# Design review: a minibinder against 2-oxo-4-hydroxy-4-carboxy-5-ureidoimidazoline decarboxylase

The target was 2-oxo-4-hydroxy-4-carboxy-5-ureidoimidazoline decarboxylase from Hexacorallia.

Target sequence: MPTMHVQTNKQIVLEIMASQMSISTINALDFKEFIRRFGNVVEGTSLCAAALFSKRPFASFDQFVTVMWQLFDDLPDHCKEGILRNHRDLASRWEALSAESKREQTQAGISIKSLSTKESQEMEYLNEMYKKKFEFPFVICSRLNNKEGISKQIRTRLNNDKDVELKHGIEEVKKIVLLRMKDLVAYGNSKL

Starting binder sequence: QRRITFEKRMIKFLEKANEKFDEKAFERFFSSVDKGDEDAAFLLVFFFVIAKIIKKKLKKKKKK

All structures and binding outcomes here were predicted by computation, and none was measured.

## Trial 1: Phe42 to Leu

Changing binder Phe42 to Leu had a strongly unfavorable effect on predicted binding. In the starting design, this helix 3 ring lay against target Cys79, Gly82 and Ile83. Glycine leaves room for a broad aromatic face, which leucine may have covered poorly, although the variant could not be placed reliably on the target. The starting design was kept.

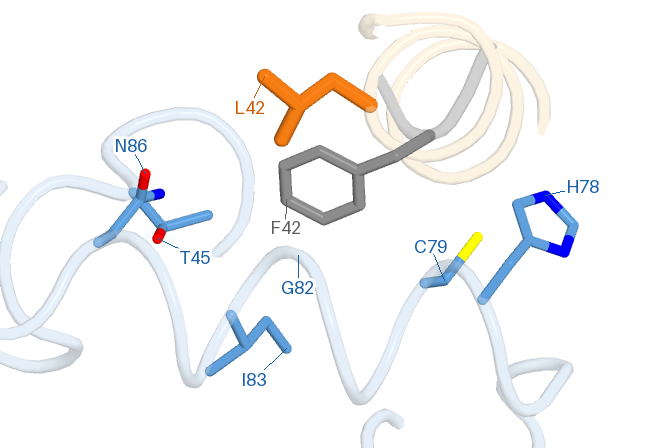
Binder Phe42 to Leu, overlaid on the earlier pose, with the old side chain gray, the new one orange and target residues, including Cys79, Gly82 and Ile83, blue. These views use one predicted model apiece and draw its polar contacts as dashes; only those that persist from model to model count as bonds in the text.

## Trial 2: Ile11 to Met, Phe42 to Thr, Ile50 to Val, Lys57 to Leu

With binder Ile11 changed to Met, Phe42 to Thr, Ile50 to Val and Lys57 to Leu, predicted binding deteriorated sharply relative to the starting design. Binder Ile11 and Ile50 had flanked target Leu47, while binder Lys57 had hydrogen-bonded to the backbone of target Arg56. Leucine's side chain cannot make that bond, and threonine offers much less surface than phenylalanine. No dependable complex emerged to show which loss mattered, and the set was dropped.

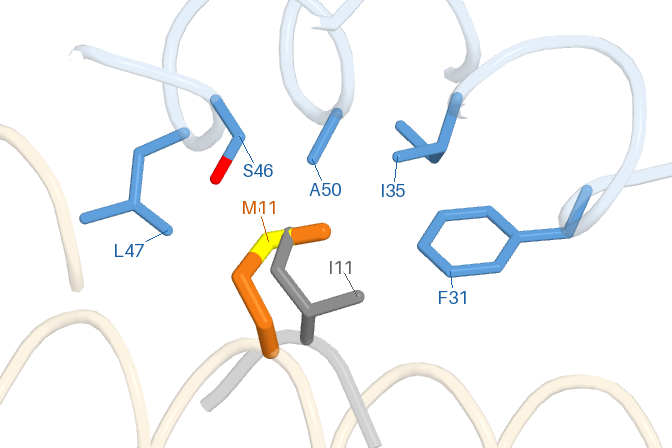
Binder Ile11 to Met beside target Phe31, Ile35 and Leu47.

## Trial 3: Glu7 to Leu, Glu15 to Thr, Phe42 to Tyr, Leu43 to Phe

The binder combining Glu7 to Leu, Glu15 to Thr, Phe42 to Tyr and Leu43 to Phe was predicted to engage the target far more weakly. On helix 1, Glu7 had hydrogen-bonded to the backbone of target Ser46 and Leu47, a role leucine cannot fill. The larger side chains at binder positions 42 and 43 may also have crowded the interface. The variant's placement was too uncertain to confirm either idea, and nothing was carried forward.

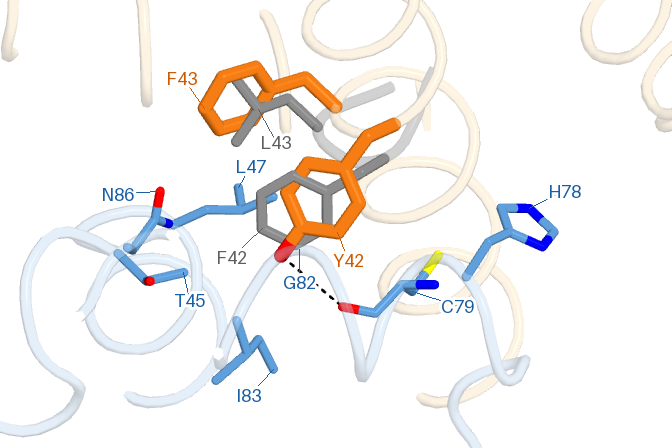
Binder Phe42 to Tyr and Leu43 to Phe near target Leu47, Cys79, Gly82 and Ile83.

## Trial 4: Met10 to His, Glu15 to Gln, Asn18 to Met, Ile53 to Glu

Against this target, the binder substitutions Met10 to His, Glu15 to Gln, Asn18 to Met and Ile53 to Glu were computed to be highly unfavorable. Binder Met10 had touched target Leu47, and binder Ile53 had rested on target Ser54 and Lys55. Making both polar plausibly weakened that packing, though no trustworthy pose was available to check. The starting design stayed.

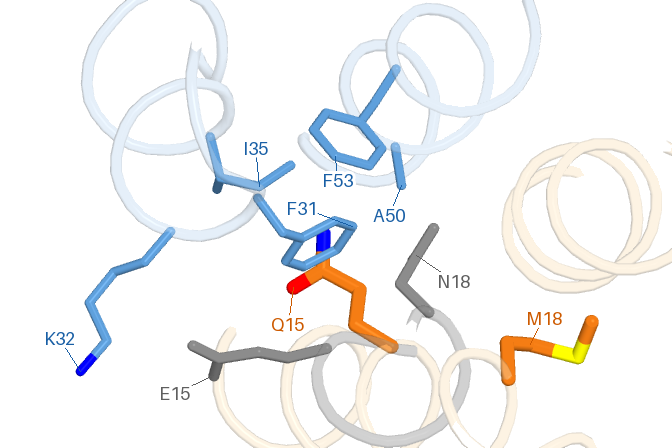
Binder Glu15 to Gln and Asn18 to Met, overlaid on the earlier pose, near target Phe31, Lys32 and Phe53.

## Trial 5: Ile11 to Glu, Glu38 to Val, Phe46 to Tyr, Ile50 to Val

Changing binder Ile11 to Glu, Glu38 to Val, Phe46 to Tyr and Ile50 to Val had a very unfavorable effect on modelled binding. Binder Ile11 had sat among target Phe31, Ile35 and Leu47, and binder Phe46 had reached target Leu47, Leu75 and Ile83. Burying a charge or a hydroxyl among such nonpolar neighbours is usually costly, which may explain the result. The variant's position on the target remained unresolved, and it was set aside.

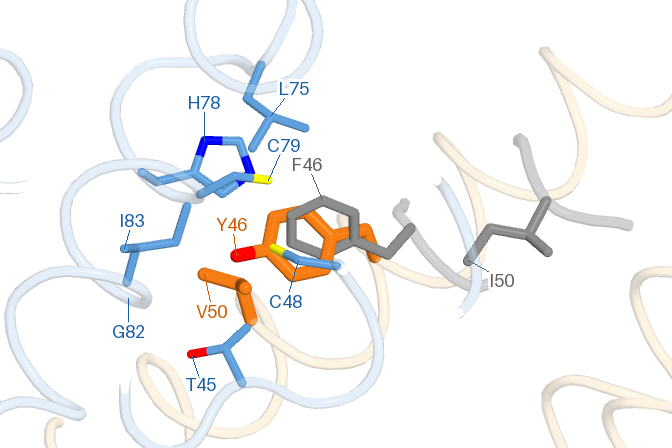
Binder Phe46 to Tyr and Ile50 to Val with target Thr45, Cys48, Leu75 and Ile83.

## Trial 6: Leu43 to Ile, Ile50 to Leu, Ile53 to Gln, Ile54 to Lys

With binder Leu43 changed to Ile, Ile50 to Leu, Ile53 to Gln and Ile54 to Lys, predicted binding fell far below that of the starting design, which remained the best design so far. Binder Leu43 and Ile50 had both met target Leu47, where altered branching could have spoiled the fit. The other substitutions put polar groups where isoleucines had adjoined target Ser54. Without a reliable complex, these explanations stayed tentative.

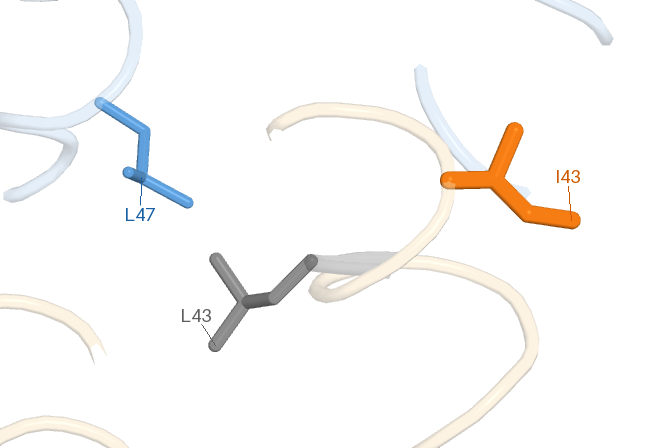
Binder Leu43 to Ile, overlaid on the earlier pose, beside target Leu47.

## Trial 7: Phe46 to Leu

The binder carrying Phe46 to Leu was predicted to engage the target far more strongly. The phenylalanine on helix 3 had contacted target Thr45, Leu47, Cys48, Leu75 and Ile83. Leucine kept only Leu47 and Leu75, while binder Phe42 gained contact with target His78. The ring may have been too bulky for this spot, with leucine letting the helix settle while remaining hydrophobic. This variant became the best design so far.

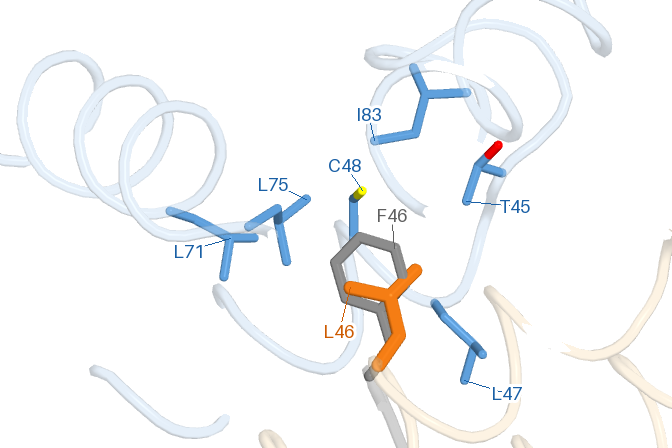
Binder Phe46 to Leu among target Thr45, Leu47, Cys48, Leu75 and Ile83.

## Trial 8: Glu38 to Arg

On the Leu46 design, binder Glu38 to Arg was computed to be strongly unfavorable for binding the target. The glutamate had made no lasting contact. Arginine formed a salt bridge with target Glu135 but also brought its positive charge close to target Arg85. Repulsion may have outweighed attraction in this setting, though the contacts alone did not explain so large a drop. Glu38 was retained.

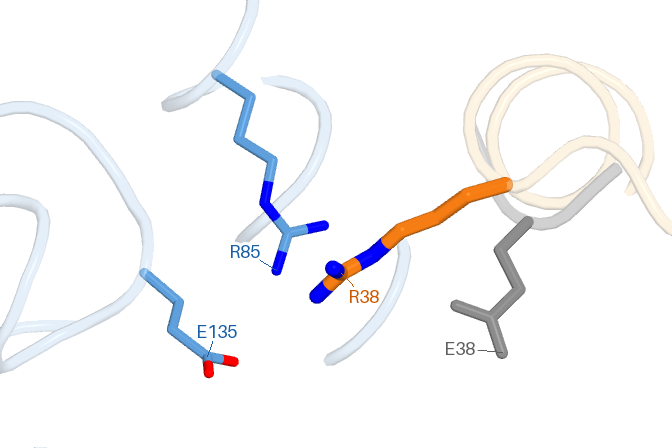
Binder Glu38 to Arg with target Arg85 and Glu135.

## Trial 9: Arg3 to Leu, Glu7 to Gln, Ile11 to Leu, Val45 to Tyr

Changing binder Arg3 to Leu, Glu7 to Gln, Ile11 to Leu and Val45 to Tyr had a favorable effect on predicted binding. Binder Gln7 preserved the hydrogen bonds to target Ser46 and Leu47 and also bonded to the backbone of target Gly44, presumably because an amide can donate as well as accept. Binder Tyr45 extended valine's contact with target Pro76 and Cys79 to Leu75.

Binder Leu11 kept the same hydrophobic partners, while Leu3 gave up a hydrogen bond to target Asn86. Elsewhere, binder Leu14 met target Phe31 and binder Phe42 met target Ile83. No substitution could be credited alone, and all were carried forward.

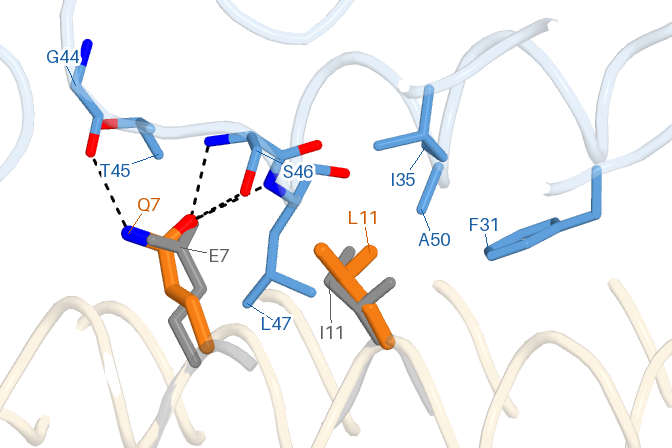
Binder Glu7 to Gln and Ile11 to Leu with target Phe31, Ile35, Gly44, Ser46 and Leu47.

## Trial 10: Lys8 to Glu, Leu43 to Arg, Ile53 to Phe, Leu58 to Asp

With binder Lys8 changed to Glu, Leu43 to Arg, Ile53 to Phe and Leu58 to Asp, modelled binding deteriorated greatly relative to the best design so far. Binder position 43 traded packing against target Leu47 for a hydrogen bond to the backbone of target Gly44. Binder Gln7 lost its bonds to both residues, suggesting that arginine had displaced it. Binder Phe53 reached target Val67 and Leu71, and binder positions 8 and 58 made no stable contact before or after. The set was discarded.

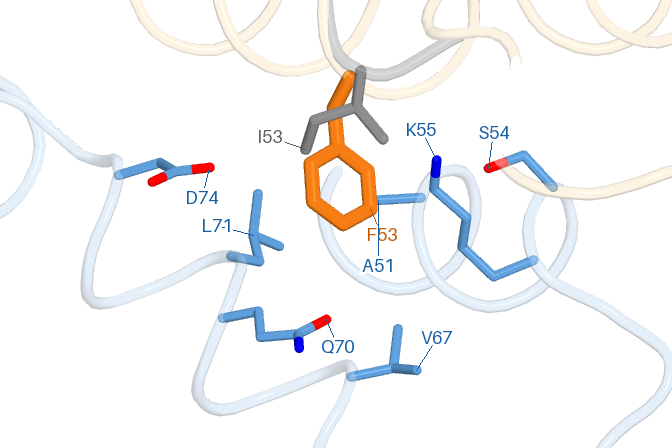
Binder Ile53 to Phe, with the old binder overlaid on the new pose, near target Ala51, Lys55, Val67 and Leu71.

## Trial 11: Glu15 to Asp, Asn18 to His, Glu38 to Arg, Ile53 to Leu

The binder combining Glu15 to Asp, Asn18 to His, Glu38 to Arg and Ile53 to Leu was predicted to engage the target more strongly. The ring of binder His18 touched both target Phe31 and Phe53, where asparagine had reached only the latter. Binder Asp15 and Leu53 kept their predecessors' partners.

Binder Arg38 again paired with target Glu135 near target Arg85, but now also lay against Arg85, which formed a salt bridge with binder Asp39. That pairing may have eased the repulsion, so that a substitution unfavorable alone was tolerated here. The whole set entered the best design so far.

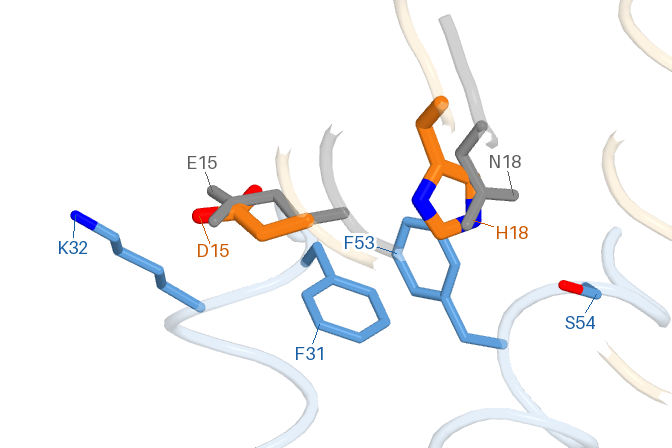
Binder Asn18 to His and Glu15 to Asp beside target Phe31, Lys32 and Phe53.

## Trial 12: Gln7 to Phe, Leu46 to Ala, Phe47 to Ile, Ile50 to Gln

Against this target, the binder substitutions Gln7 to Phe, Leu46 to Ala, Phe47 to Ile and Ile50 to Gln were predicted to be severely unfavorable. Phenylalanine could not reproduce glutamine's hydrogen bonds to the target backbone, and binder Ala46 and Gln50 probably thinned the hydrophobic cover around target Leu47. The variant gave no credible binding arrangement and was not kept.

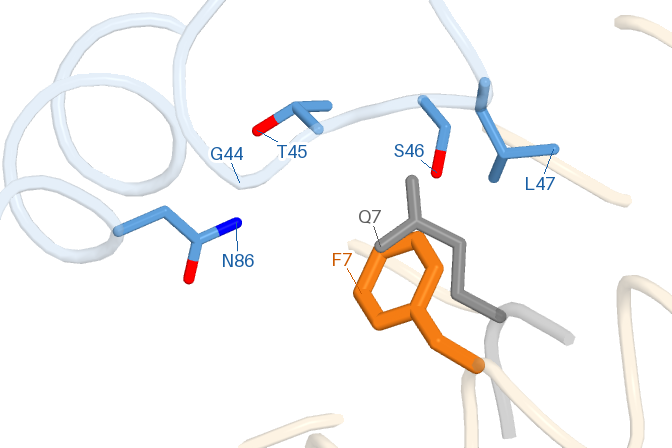
Binder Gln7 to Phe, overlaid on the earlier pose, near target Gly44, Thr45, Ser46 and Leu47.

## Trial 13: Ser31 to Lys

Changing binder Ser31 to Lys had an essentially neutral effect on predicted binding. Neither side chain at this helix 2 position made a persistent contact with the target, which probably explains why the added length and charge mattered little. Ser31 stayed.

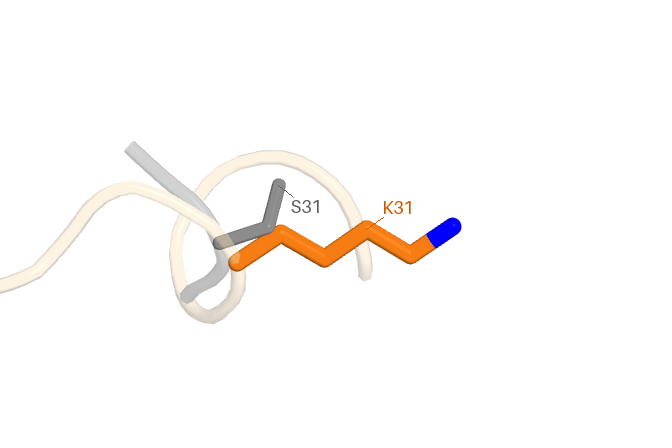
Binder Ser31 to Lys, with no target residue near enough to be drawn.

## Trial 14: Ile50 to Val

With binder Ile50 changed to Val, predicted binding persisted roughly unchanged relative to the best design so far. Valine still touched target Ala50 and Ala51 but no longer reached target Leu47, and binder Leu11 lost contact with target Phe31 and Leu47. New packing by binder Phe47, Leu53 and Lys57, against target Leu47, Ala51 and Ser54 respectively, may have compensated. Ile50 was retained.

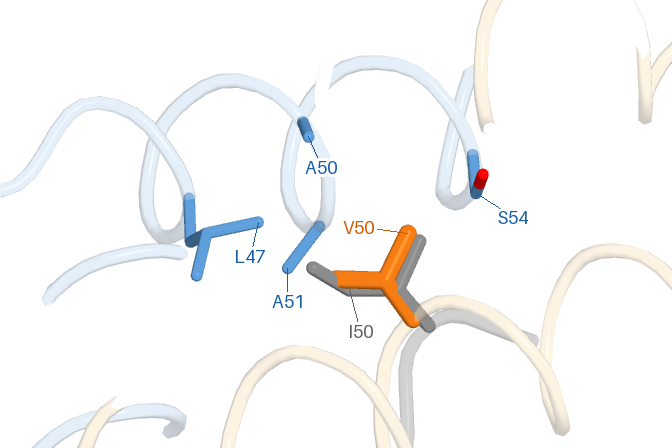
Binder Ile50 to Val beside target Leu47, Ala50 and Ala51.

## Trial 15: Asp15 to Glu, Arg38 to Lys, Ile50 to Val, Leu53 to Phe

For the binder combining Asp15 to Glu, Arg38 to Lys, Ile50 to Val and Leu53 to Phe, engagement with the target was expected to remain about steady. Binder Glu15 kept the same partners, while Lys38 lacked the salt bridge to target Glu135. Binder Phe47 again met target Leu47 as Val50 withdrew, and binder Phe53 added contact with target Ala51. Each substitution preserved charge or hydrophobic character, and small gains and losses may have cancelled. None was adopted.

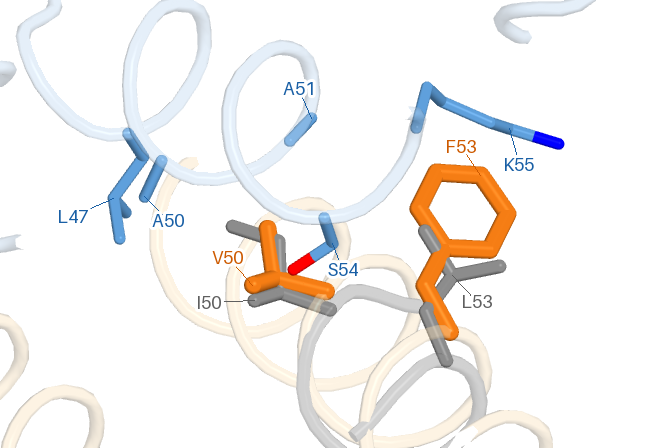
Binder Ile50 to Val and Leu53 to Phe near target Leu47, Ala51, Ser54 and Lys55.

## The final design and what the predictions favored

The best design overall came from trial 11 and was predicted to bind far better than the start. It carried Leu3, Gln7, Leu11, Asp15, His18, Arg38, Tyr45, Leu46 and Leu53.

Final binder sequence: QRLITFQKRMLKFLDKAHEKFDEKAFERFFSSVDKGDRDAAFLLYLFFVIAKLIKKKLKKKKKK

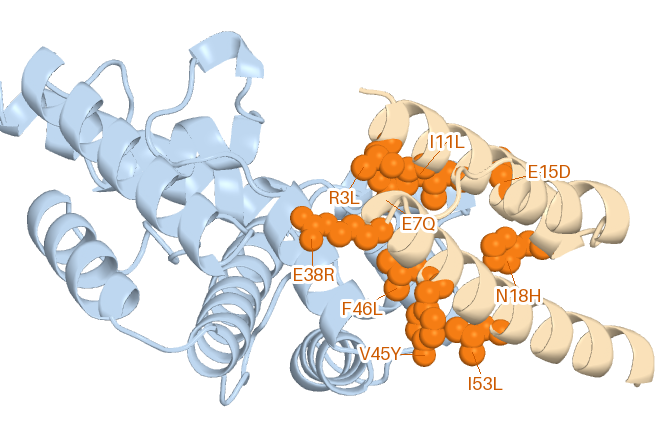
The final complex, with the target pale blue, the binder pale orange and side chains that differ from the start as orange spheres.

The predictions favored a hydrophobic collar around target Leu47, built from binder Met10 and Leu11 on helix 1 and Leu43, Leu46 and Ile50 on helix 3. The clearest single preferences were leucine over phenylalanine at binder position 46 and the reverse at 42, facing target Cys79, Gly82 and Ile83. Valine was tolerated at binder position 50.

Beside this core, the favored designs used binder Gln7 to hydrogen-bond to the target backbone at Gly44, Ser46 and Leu47. They also placed rings at binder position 18, against target Phe31 and Phe53, and at 45, against target Leu75, Pro76 and Cys79, although these choices were supported only in combination. At the edge, binder Leu53 lay on target Ser54 and Lys55, and binder Lys57 bonded to the neighbouring target backbone.

The predictions disfavored combinations that put charged or polar side chains into the collar or removed hydrogen bonding at binder position 7. Positive charge at binder position 38 depended on context, and appeared in a favored design when binder Asp39 paired with target Arg85. An added salt bridge or broader contact was not enough by itself to improve predicted binding.